# Swapping residues in a nanobody against papillomavirus E6

The target was protein E6 from human papillomavirus 38.

Target sequence: MELPKPQTVQQLSDKLTVPVEDLLLPCRFCNSFLTYIELREFDYKNLQLIWTQEDFVFACCSSCAYASAQYECQQFYELTVFGREIEQVEQQTIGLIVIRCQYCLKCLDLIEKLDICCSHQAFHKVRGNWKGRCRHCKAIE

Starting nanobody, numbered sequentially along the chain: QVQLQESGGGLVQAGGSLRLSCAASERLSDIFFMGWYRQAPGKEREFVATIFGTGKTNYADSVKGRFTISRDNAKNTVYLQMNSLKPEDTAVYYCAAIRGITDPGEDYWGQGTQVTVSS

Computed backbone of the complex, before any changes:
């Protein structure tokens, strides 16, 4: 029985016995190979590899992730809440709500979520999923 | 589930042209990314051309300048205009779509359409 397909860049590196810096992993959307920094950022953002039925594997480069996030927000915006209001809407504590950065798609950690809550900043619901600003994208408006 | 149906394939002489169509079961504005891929006998499936929901396009070097991908949102259809066809372009051409990149969006594939370029 074949093992489950890798879902992270690090897992793929381990399975292929190829160091991350040597991986030739194309972006699913623009077909350019990810740079070493982009390979590390992919896992840091908690994105998952894309496998085709023919067992080809792709990732997502930084510029395509940014473009996707912008497109989703423009096309599929539903509503905005502020601070802890998100907990009332979801009937869940903030730590249990999955939120991604609206700009770079990074999955927000607990500190980032708490900062948005404490500062009474916005969370946006987009195609059923919550978005906010990560620490790296706070200057973007 | 997004369903994709390719059409427009066939037999054509070298130097000729064909236009492939990919009709989608959902509005194209609901699909972030669509593309054309091809697979010749005994070879791996390869990238041909892609188009984003924004209209941005990318092409494989082997087809750049000869093929043009476009979309018609009113008809929910993506096209591949193939000009100056070569025998090397002979393959089954597949349409693919991805609705978004962070949710459990699977790749959606059509069943393919055969393109044969004779010498």
């Amino acid at each position: 029985m074949e093992l489950p397909k890798p879902q992270t860049v690090q897992q793929l590196s381990d399975k292929l016995t190829v160091p991350v810096e040597d991986l030739l992993l194309p972006c699913r959307f623009c077909n350019s190979f990810l740079t070493y920094i982009e390979l590390r950022e992919f896992d840091y953002k908690n994105l998952q590899l894309i496998w085709t039925q023919e067992d080809f594997v792709f990732a997502c480069c930084s510029s395509c992730a940014y473009a996707s996030a912008q497109y989703e927000c423009q096309q599929f915006y539903e509503l905005t809440v502020f601070g802890r209001e998100i907990e009332q809407v979801e009937q869940q504590t903030i730590g249990l709500i999955v939120i991604r950065c609206q700009y770079c798609l990074k999955c927000l950690d607990l500190i980032e979520k708490l900062d948005i809550c404490c500062s009474h900043q916005a969370f946006h619901k987009v195609r059923g999923n919550w978005k906010g600003r990560c620490r790296h994208c706070k200057a973007i408006e | 589930q997004v369903q994709l149906q390719e059409s427009g394939g066939g037999l054509v002489q070298a130097g000729g042209s064909l236009r492939l169509s990919c009709a989608a079961s959902e509005r194209l504005s609901d699909i972030f990314f669509m593309g054309w891929y091809r697979q010749a006998p005994g070879k791996e499936r390869e990238f041909v051309a892609t188009i984003f929901g924004t209209g941005k396009t990318n092409y494989a070097d082997s087809v750049k300048g000869r093929f043009t991908i476009s979309r018609d949102n009113a008809k929910n259809t993506v096209y591949l205009q193939m000009n100056s066809l070569k025998p090397e372009d002979t393959a089954v051409y597949y349409c693919a779509a991805i609705r978004g990149i962070t949710d459990p969006g699977e790749d959606y594939w059509g069943q393919g359409t055969q393109v044969t370029v004779s010498s």

All structures and changes in binding here were computed, not measured.

## Candidate 1: Thr102Phe

Thr102, in the binder's CDR3 loop, rested against E6's Arg100 and Leu105. The Thr102Phe swap was predicted to hurt binding, so the starting design stayed. The phenylalanine could not be placed reliably, leaving the cause unclear, though its rigid ring may have been too bulky.

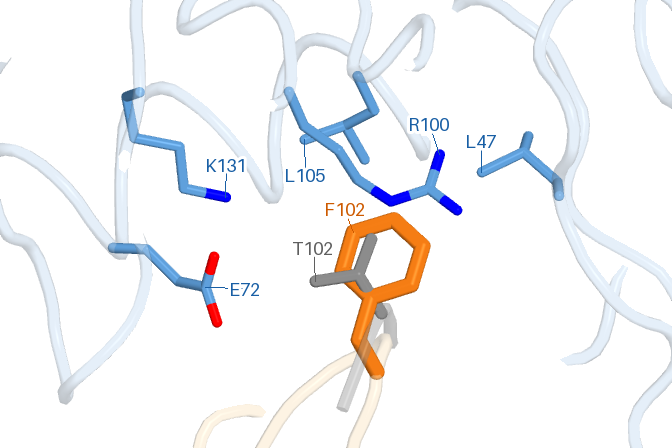
Thr102Phe, with the old side chain in gray, the new one in orange, and E6 residues including Arg100 and Leu105 in blue. Throughout, dashed lines are the polar contacts of just the one model drawn; the text counts only contacts that most of the models share.

## Candidate 2: Phe52Leu

Phe52 in CDR2 lay against E6's Phe29. Introduced into this binder, Phe52Leu was a predicted improvement and was kept. The leucine only grazed that ring, but binder Asn58 gained a hydrogen bond to the backbone of E6's Cys30. A smaller side chain may have let CDR2 settle more comfortably.

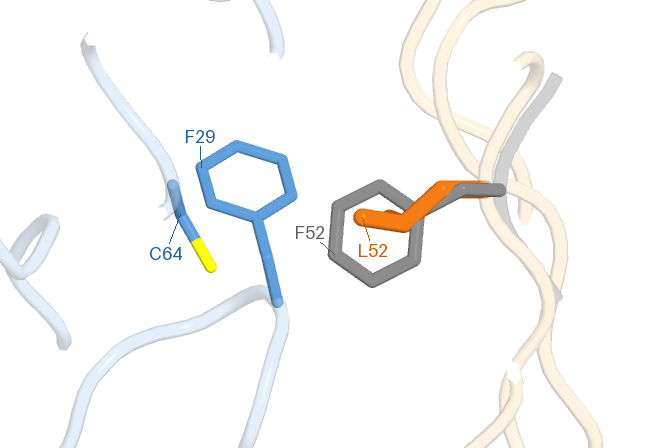
Phe52Leu with E6's Phe29 and Cys64.

## Candidate 3: Ile101Val and Thr102Leu

In CDR3, Ile101 touched E6's Phe29, Cys60, Ala65, Ser68 and Leu105, while Thr102 met E6's Arg100 and Leu105. With Ile101Val and Thr102Leu in place, the modelled binder appeared to slightly outbind the best design so far, and both were carried forward.

Valine gave up only the Ala65 contact, and leucine kept threonine's partners. Both plausibly suited this largely nonpolar patch, though neither could be credited alone.

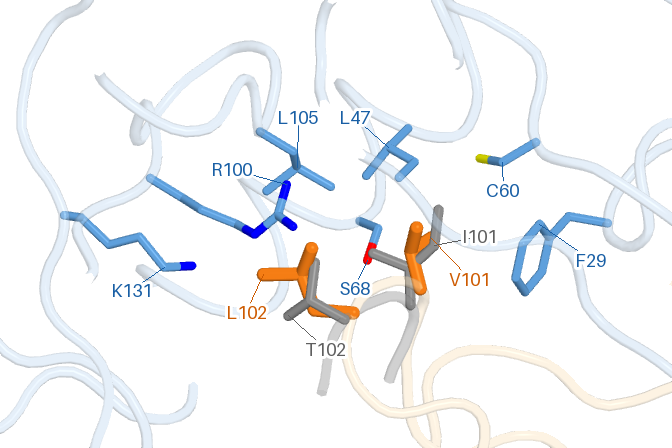
Ile101Val and Thr102Leu with E6's Phe29, Cys60, Arg100 and Leu105.

## Candidate 4: Asn58Thr and Val101Ile

Asn58 in CDR2 hydrogen-bonded to the backbone of E6's Cys30, and Val101 in CDR3 sat among E6's Phe29, Cys60, Ser68 and Leu105. Asn58Thr and Val101Ile made the binder bind about the same in the prediction, and were dropped.

Threonine replaced the hydrogen bond with simple packing, and isoleucine reached E6's Ala65 again. Binder Glu106 gained a hydrogen bond to E6's Gln53, while binder Leu102 lost E6's Leu105. These trades may have cancelled out.

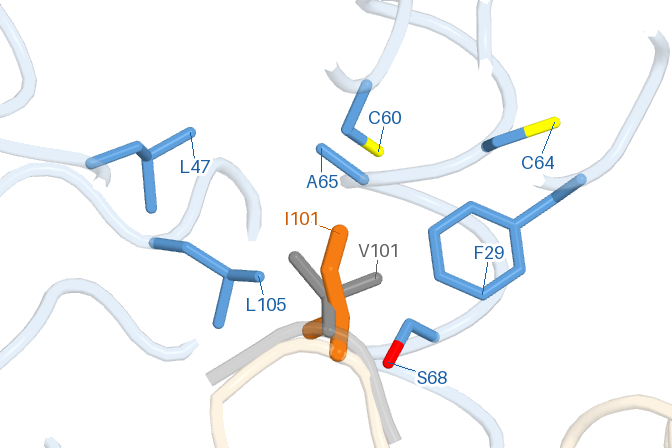
Val101Ile with E6's Phe29, Cys60, Ala65 and Leu105.

## Candidate 5: Ser29Met, Asp30Met and Thr50Tyr

In CDR1, Ser29 made a backbone hydrogen bond to E6's Tyr71, and Asp30 leaned on E6's Phe76. Thr50 in CDR2 brushed E6's Phe29 and Asn31. Introducing Ser29Met, Asp30Met and Thr50Tyr sharply lowered the predicted affinity, and none was kept.

The new residues had no dependable positions, so contacts could not explain the drop. All were larger than the originals, making crowding one possibility.

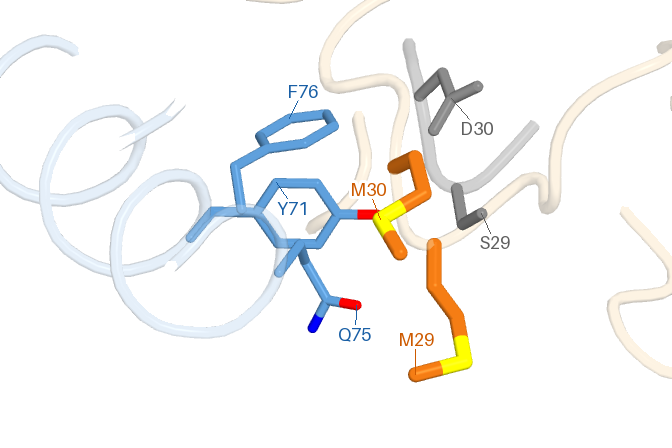
Ser29Met and Asp30Met with E6's Tyr71, Gln75 and Phe76.

## Candidate 6: Ser29Tyr, Thr54Leu and Asp107Thr

Binder Ser29 had its backbone bond to E6's Tyr71, Thr54 in CDR2 skimmed E6's Ala67 and Tyr71, and Asp107 in CDR3 formed a salt bridge with E6's Arg28. With Ser29Tyr, Thr54Leu and Asp107Thr, computed binding came out about equal to that of the best design so far, which stayed.

Tyrosine preserved the backbone bond, which needs no particular side chain. Leucine packed against E6's Gln70 and Tyr71, perhaps compensating as threonine reduced the salt bridge to a hydrogen bond.

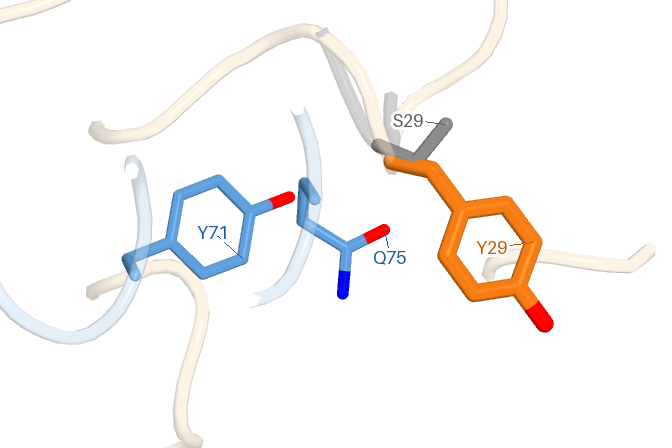
Ser29Tyr with E6's Tyr71 and Gln75.

## Candidate 7: Phe32His and Ile98Phe

Phe32 in CDR1 nestled among E6's Phe29, Ala67, Ser68 and Tyr71, and Ile98 in CDR3 touched E6's Arg28 and Phe29. Together, Phe32His and Ile98Phe were predicted to be roughly neutral for binding, and were not adopted.

Both new residues lost contact with E6's Phe29. Histidine, however, stayed against E6's Tyr71 and hydrogen-bonded to Ser68 on the same helix, so polar contacts may have offset the lost packing.

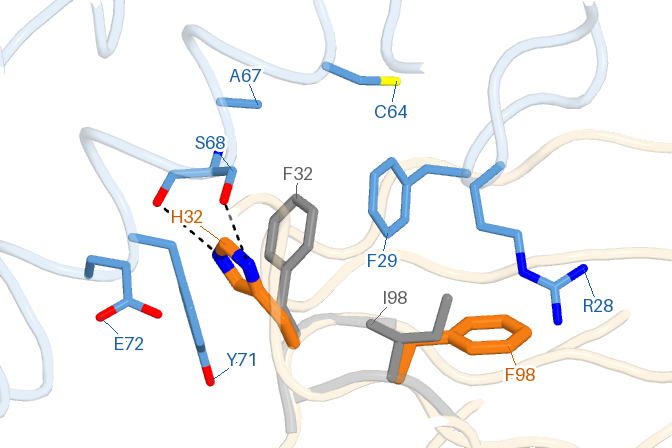
Phe32His and Ile98Phe with E6's Arg28, Phe29, Ser68 and Tyr71.

## Candidate 8: Asn58Ser, Gly100Ser and Asp107Glu

Binder Asn58 bonded to the backbone of E6's Cys30. In CDR3, Gly100 grazed E6's Ser68, and Asp107 paired with E6's Arg28. Introduced together, Asn58Ser, Gly100Ser and Asp107Glu were an improvement for predicted binding, giving a new best design so far.

Ser58 packed against E6's Cys30, Ser100 lightly touched E6's Glu72 and Arg127, and Glu107 retained the salt bridge. Glutamate's longer reach may have eased that pairing, but either serine could also have contributed.

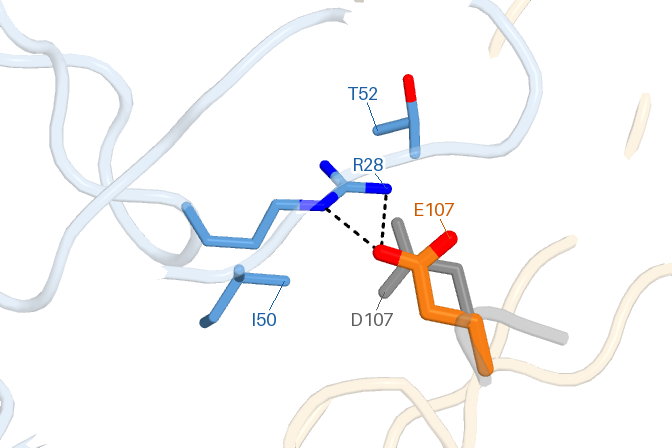
Asp107Glu with E6's Arg28, Ile50 and Thr52.

## Candidate 9: Ile31Thr, Lys56Leu and Ser100His

These binder residues made only glancing contacts: Ile31 in CDR1 with E6's Tyr71, Lys56 in CDR2 with E6's Ser63, and Ser100 with E6's Glu72 and Arg127. With Ile31Thr, Lys56Leu and Ser100His in place, the binder was predicted to underperform the best design so far, and was set aside.

Thr31 remained marginal, and Leu56 found no lasting partner. His100 hydrogen-bonded to E6's Glu72 and Arg127, and binder Asp103 gained a salt bridge to that arginine. Meanwhile, binder Thr54 and Leu102 lost E6's Tyr71 and Leu105, respectively. Polar bonds compete with water and may not have repaid the lost packing.

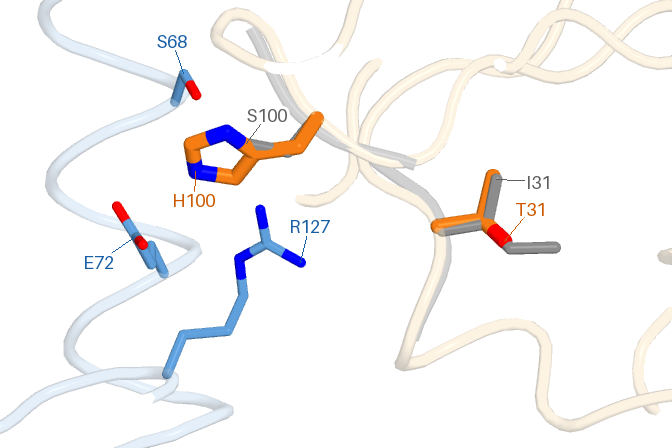
Ser100His and Ile31Thr with E6's Ser68, Glu72 and Arg127.

## Candidate 10: Phe32Val and Gly53Val

Binder Phe32 lay between E6's Phe29 and the helix bearing Ala67, Ser68 and Tyr71, while Gly53 in CDR2 just reached that tyrosine. Phe32Val and Gly53Val made the modelled binder bind worse, and neither was retained.

Val53 packed against E6's Tyr71, but Val32 traded all the ring's partners for E6's Glu72. Valine was perhaps too short to fill the space, although the swaps were not tested separately.

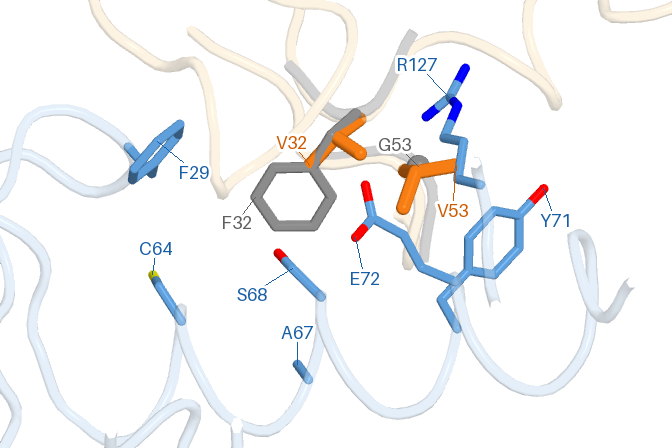
Phe32Val and Gly53Val with E6's Phe29, Ser68, Tyr71 and Glu72.

## Candidate 11: Leu52Met, Gly53Met and Ser58Phe

In CDR2, Leu52 brushed E6's Phe29 and Cys64, Gly53 grazed E6's Tyr71, and Ser58 rested on E6's Cys30. Introducing Leu52Met, Gly53Met and Ser58Phe lowered the computed affinity, so they were discarded.

Each larger residue found packing on E6: Met52 on Cys64, Met53 on Tyr71, and Phe58 on Phe29 and Cys30. Yet binder Phe32 lost E6's Ala67 and Tyr71, and binder Thr50 lost its hydrogen bond to the backbone of E6's Phe29. The added bulk may have displaced more useful contacts.

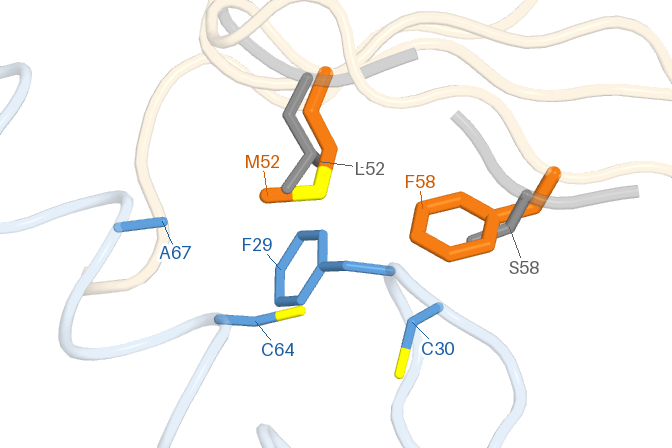
Ser58Phe and Leu52Met with E6's Phe29, Cys30 and Cys64.

## Candidate 12: Ser58Phe and Val101Thr

Binder Ser58 touched E6's Cys30, and binder Val101 sat among E6's Phe29, Cys60, Ser68 and Leu105. With Ser58Phe and Val101Thr, predicted binding came out probably weaker, and the best design so far stood.

Phe58 still met E6's Cys30. Thr101 hydrogen-bonded to E6's Ser68 but let go of its Cys60 and Leu105. A hydroxyl may have suited this greasy patch less than valine's methyl, though the bulk of Phe58 could also have mattered.

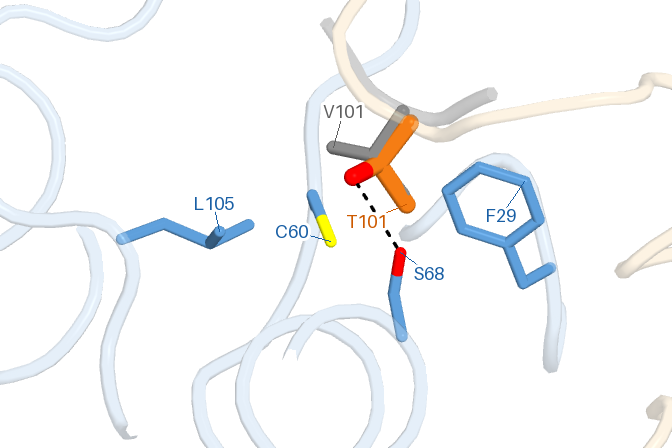
Val101Thr with E6's Phe29, Cys60, Ser68 and Leu105.

## Candidate 13: Phe32Tyr, Ser100Gly and Glu107Asp

Binder Phe32 contacted E6's Phe29, Ala67, Ser68 and Tyr71. In CDR3, Ser100 skimmed E6's Glu72 and Arg127, and Glu107 paired with E6's Arg28. Phe32Tyr, Ser100Gly and Glu107Asp were predicted to hurt binding badly, and were dropped.

Tyr32 lost E6's Ala67, Gly100 only brushed E6's Glu72, and binder Thr50 lost its bond to the target backbone, while Asp107 kept the salt bridge. These modest shifts did not fully explain so large a fall. The added hydroxyl may have fitted poorly, and undoing two previously kept swaps may have added to the cost.

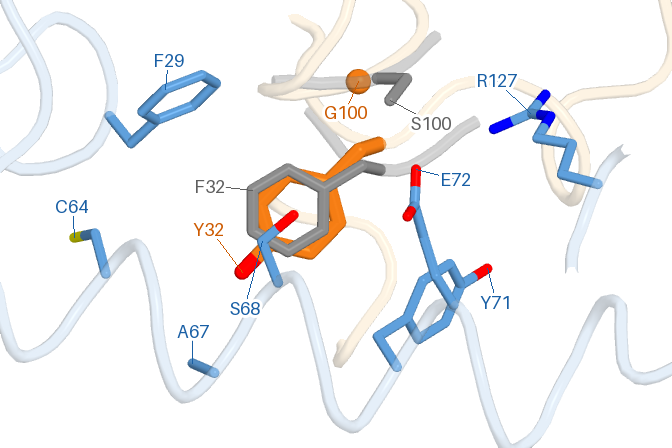
Phe32Tyr and Ser100Gly with E6's Phe29, Ala67, Tyr71 and Glu72.

## Candidate 14: Leu102Gln

Leu102 in CDR3 lay against E6's Arg100 and Leu105. Introduced alone, Leu102Gln was a predicted setback and was not kept.

Glutamine held those contacts and even added a hydrogen bond to E6's Lys131. The likely difficulty was that stripping water from its amide cost more than the bond returned.

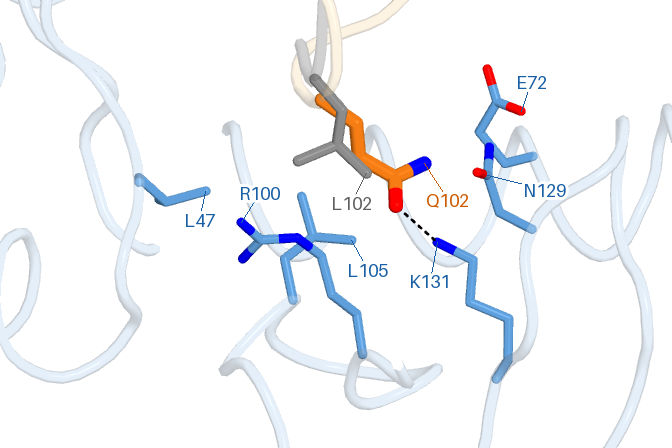
Leu102Gln with E6's Arg100, Leu105 and Lys131.

## Candidate 15: Arg99Pro, Pro104Ala and Gly105Asn

In CDR3, Arg99 sat near E6's similarly charged Arg127, Pro104 touched E6's Ile50, and Gly105 had no consistent partner. With Arg99Pro, Pro104Ala and Gly105Asn in place, the binder was predicted to outbind the best design so far, and all were kept.

Pro99 grazed E6's Glu72 and Arg127, Ala104 stayed on E6's Ile50, and Asn105 brushed E6's Ile50 and Trp51. With little new packing, relief of charge repulsion was a plausible explanation, although altered loop flexibility could also have helped.

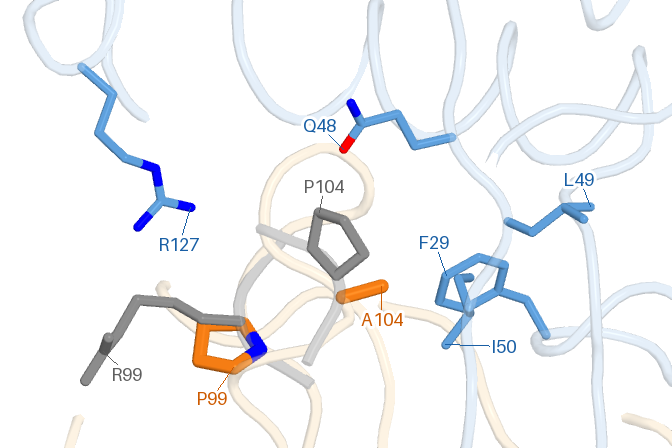
Pro104Ala and Arg99Pro with E6's Ile50 and Arg127.

## The resulting design

Candidate 15 was the best overall, with a confidently modelled interface and far better predicted binding than the start. It carried Phe52Leu, Asn58Ser, Arg99Pro, Gly100Ser, Ile101Val, Thr102Leu, Pro104Ala, Gly105Asn and Asp107Glu.

Final sequence: QVQLQESGGGLVQAGGSLRLSCAASERLSDIFFMGWYRQAPGKEREFVATILGTGKTSYADSVKGRFTISRDNAKNTVYLQMNSLKPEDTAVYYCAAIPSVLDANEEYWGQGTQVTVSS

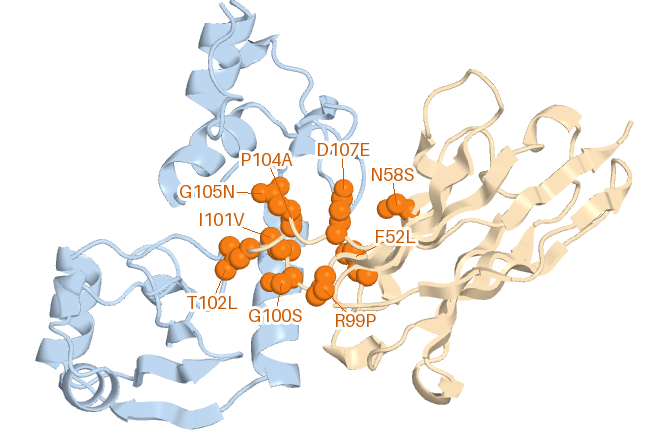
The final complex, with E6 in pale blue, the binder in pale orange, and side chains that differ from the start as orange spheres.

## What this target wants from a binder

The predictions favored nonpolar packing around E6's Phe29 and the neighboring helix, supplied by binder Phe32, Phe33, Ile98 and Val101. Binder position 101 suited valine or isoleucine, and 102 suited leucine against E6's Arg100 and Leu105. At binder position 32, histidine was tolerated in combination, whereas valine and tyrosine appeared only in candidates predicted to be weaker.

Around that core, the favored design met E6's Arg28 with acidic Glu107 and a hydrogen bond from framework Tyr37. Binder Ser29 bonded through its backbone to E6's Tyr71, and binder Thr50 bonded to the backbone of E6's Phe29. CDR2 did best with modest side chains such as Leu52, Gly53 and Ser58.

The predictions argued against a bulkier CDR2, phenylalanine or glutamine at binder position 102, and possibly positive charge near E6's Arg127. Only positions 52 and 102 were changed alone, so the other preferences were less certain. Extra hydrogen bonds did not guarantee better predicted binding, especially when they came at the expense of nonpolar fit.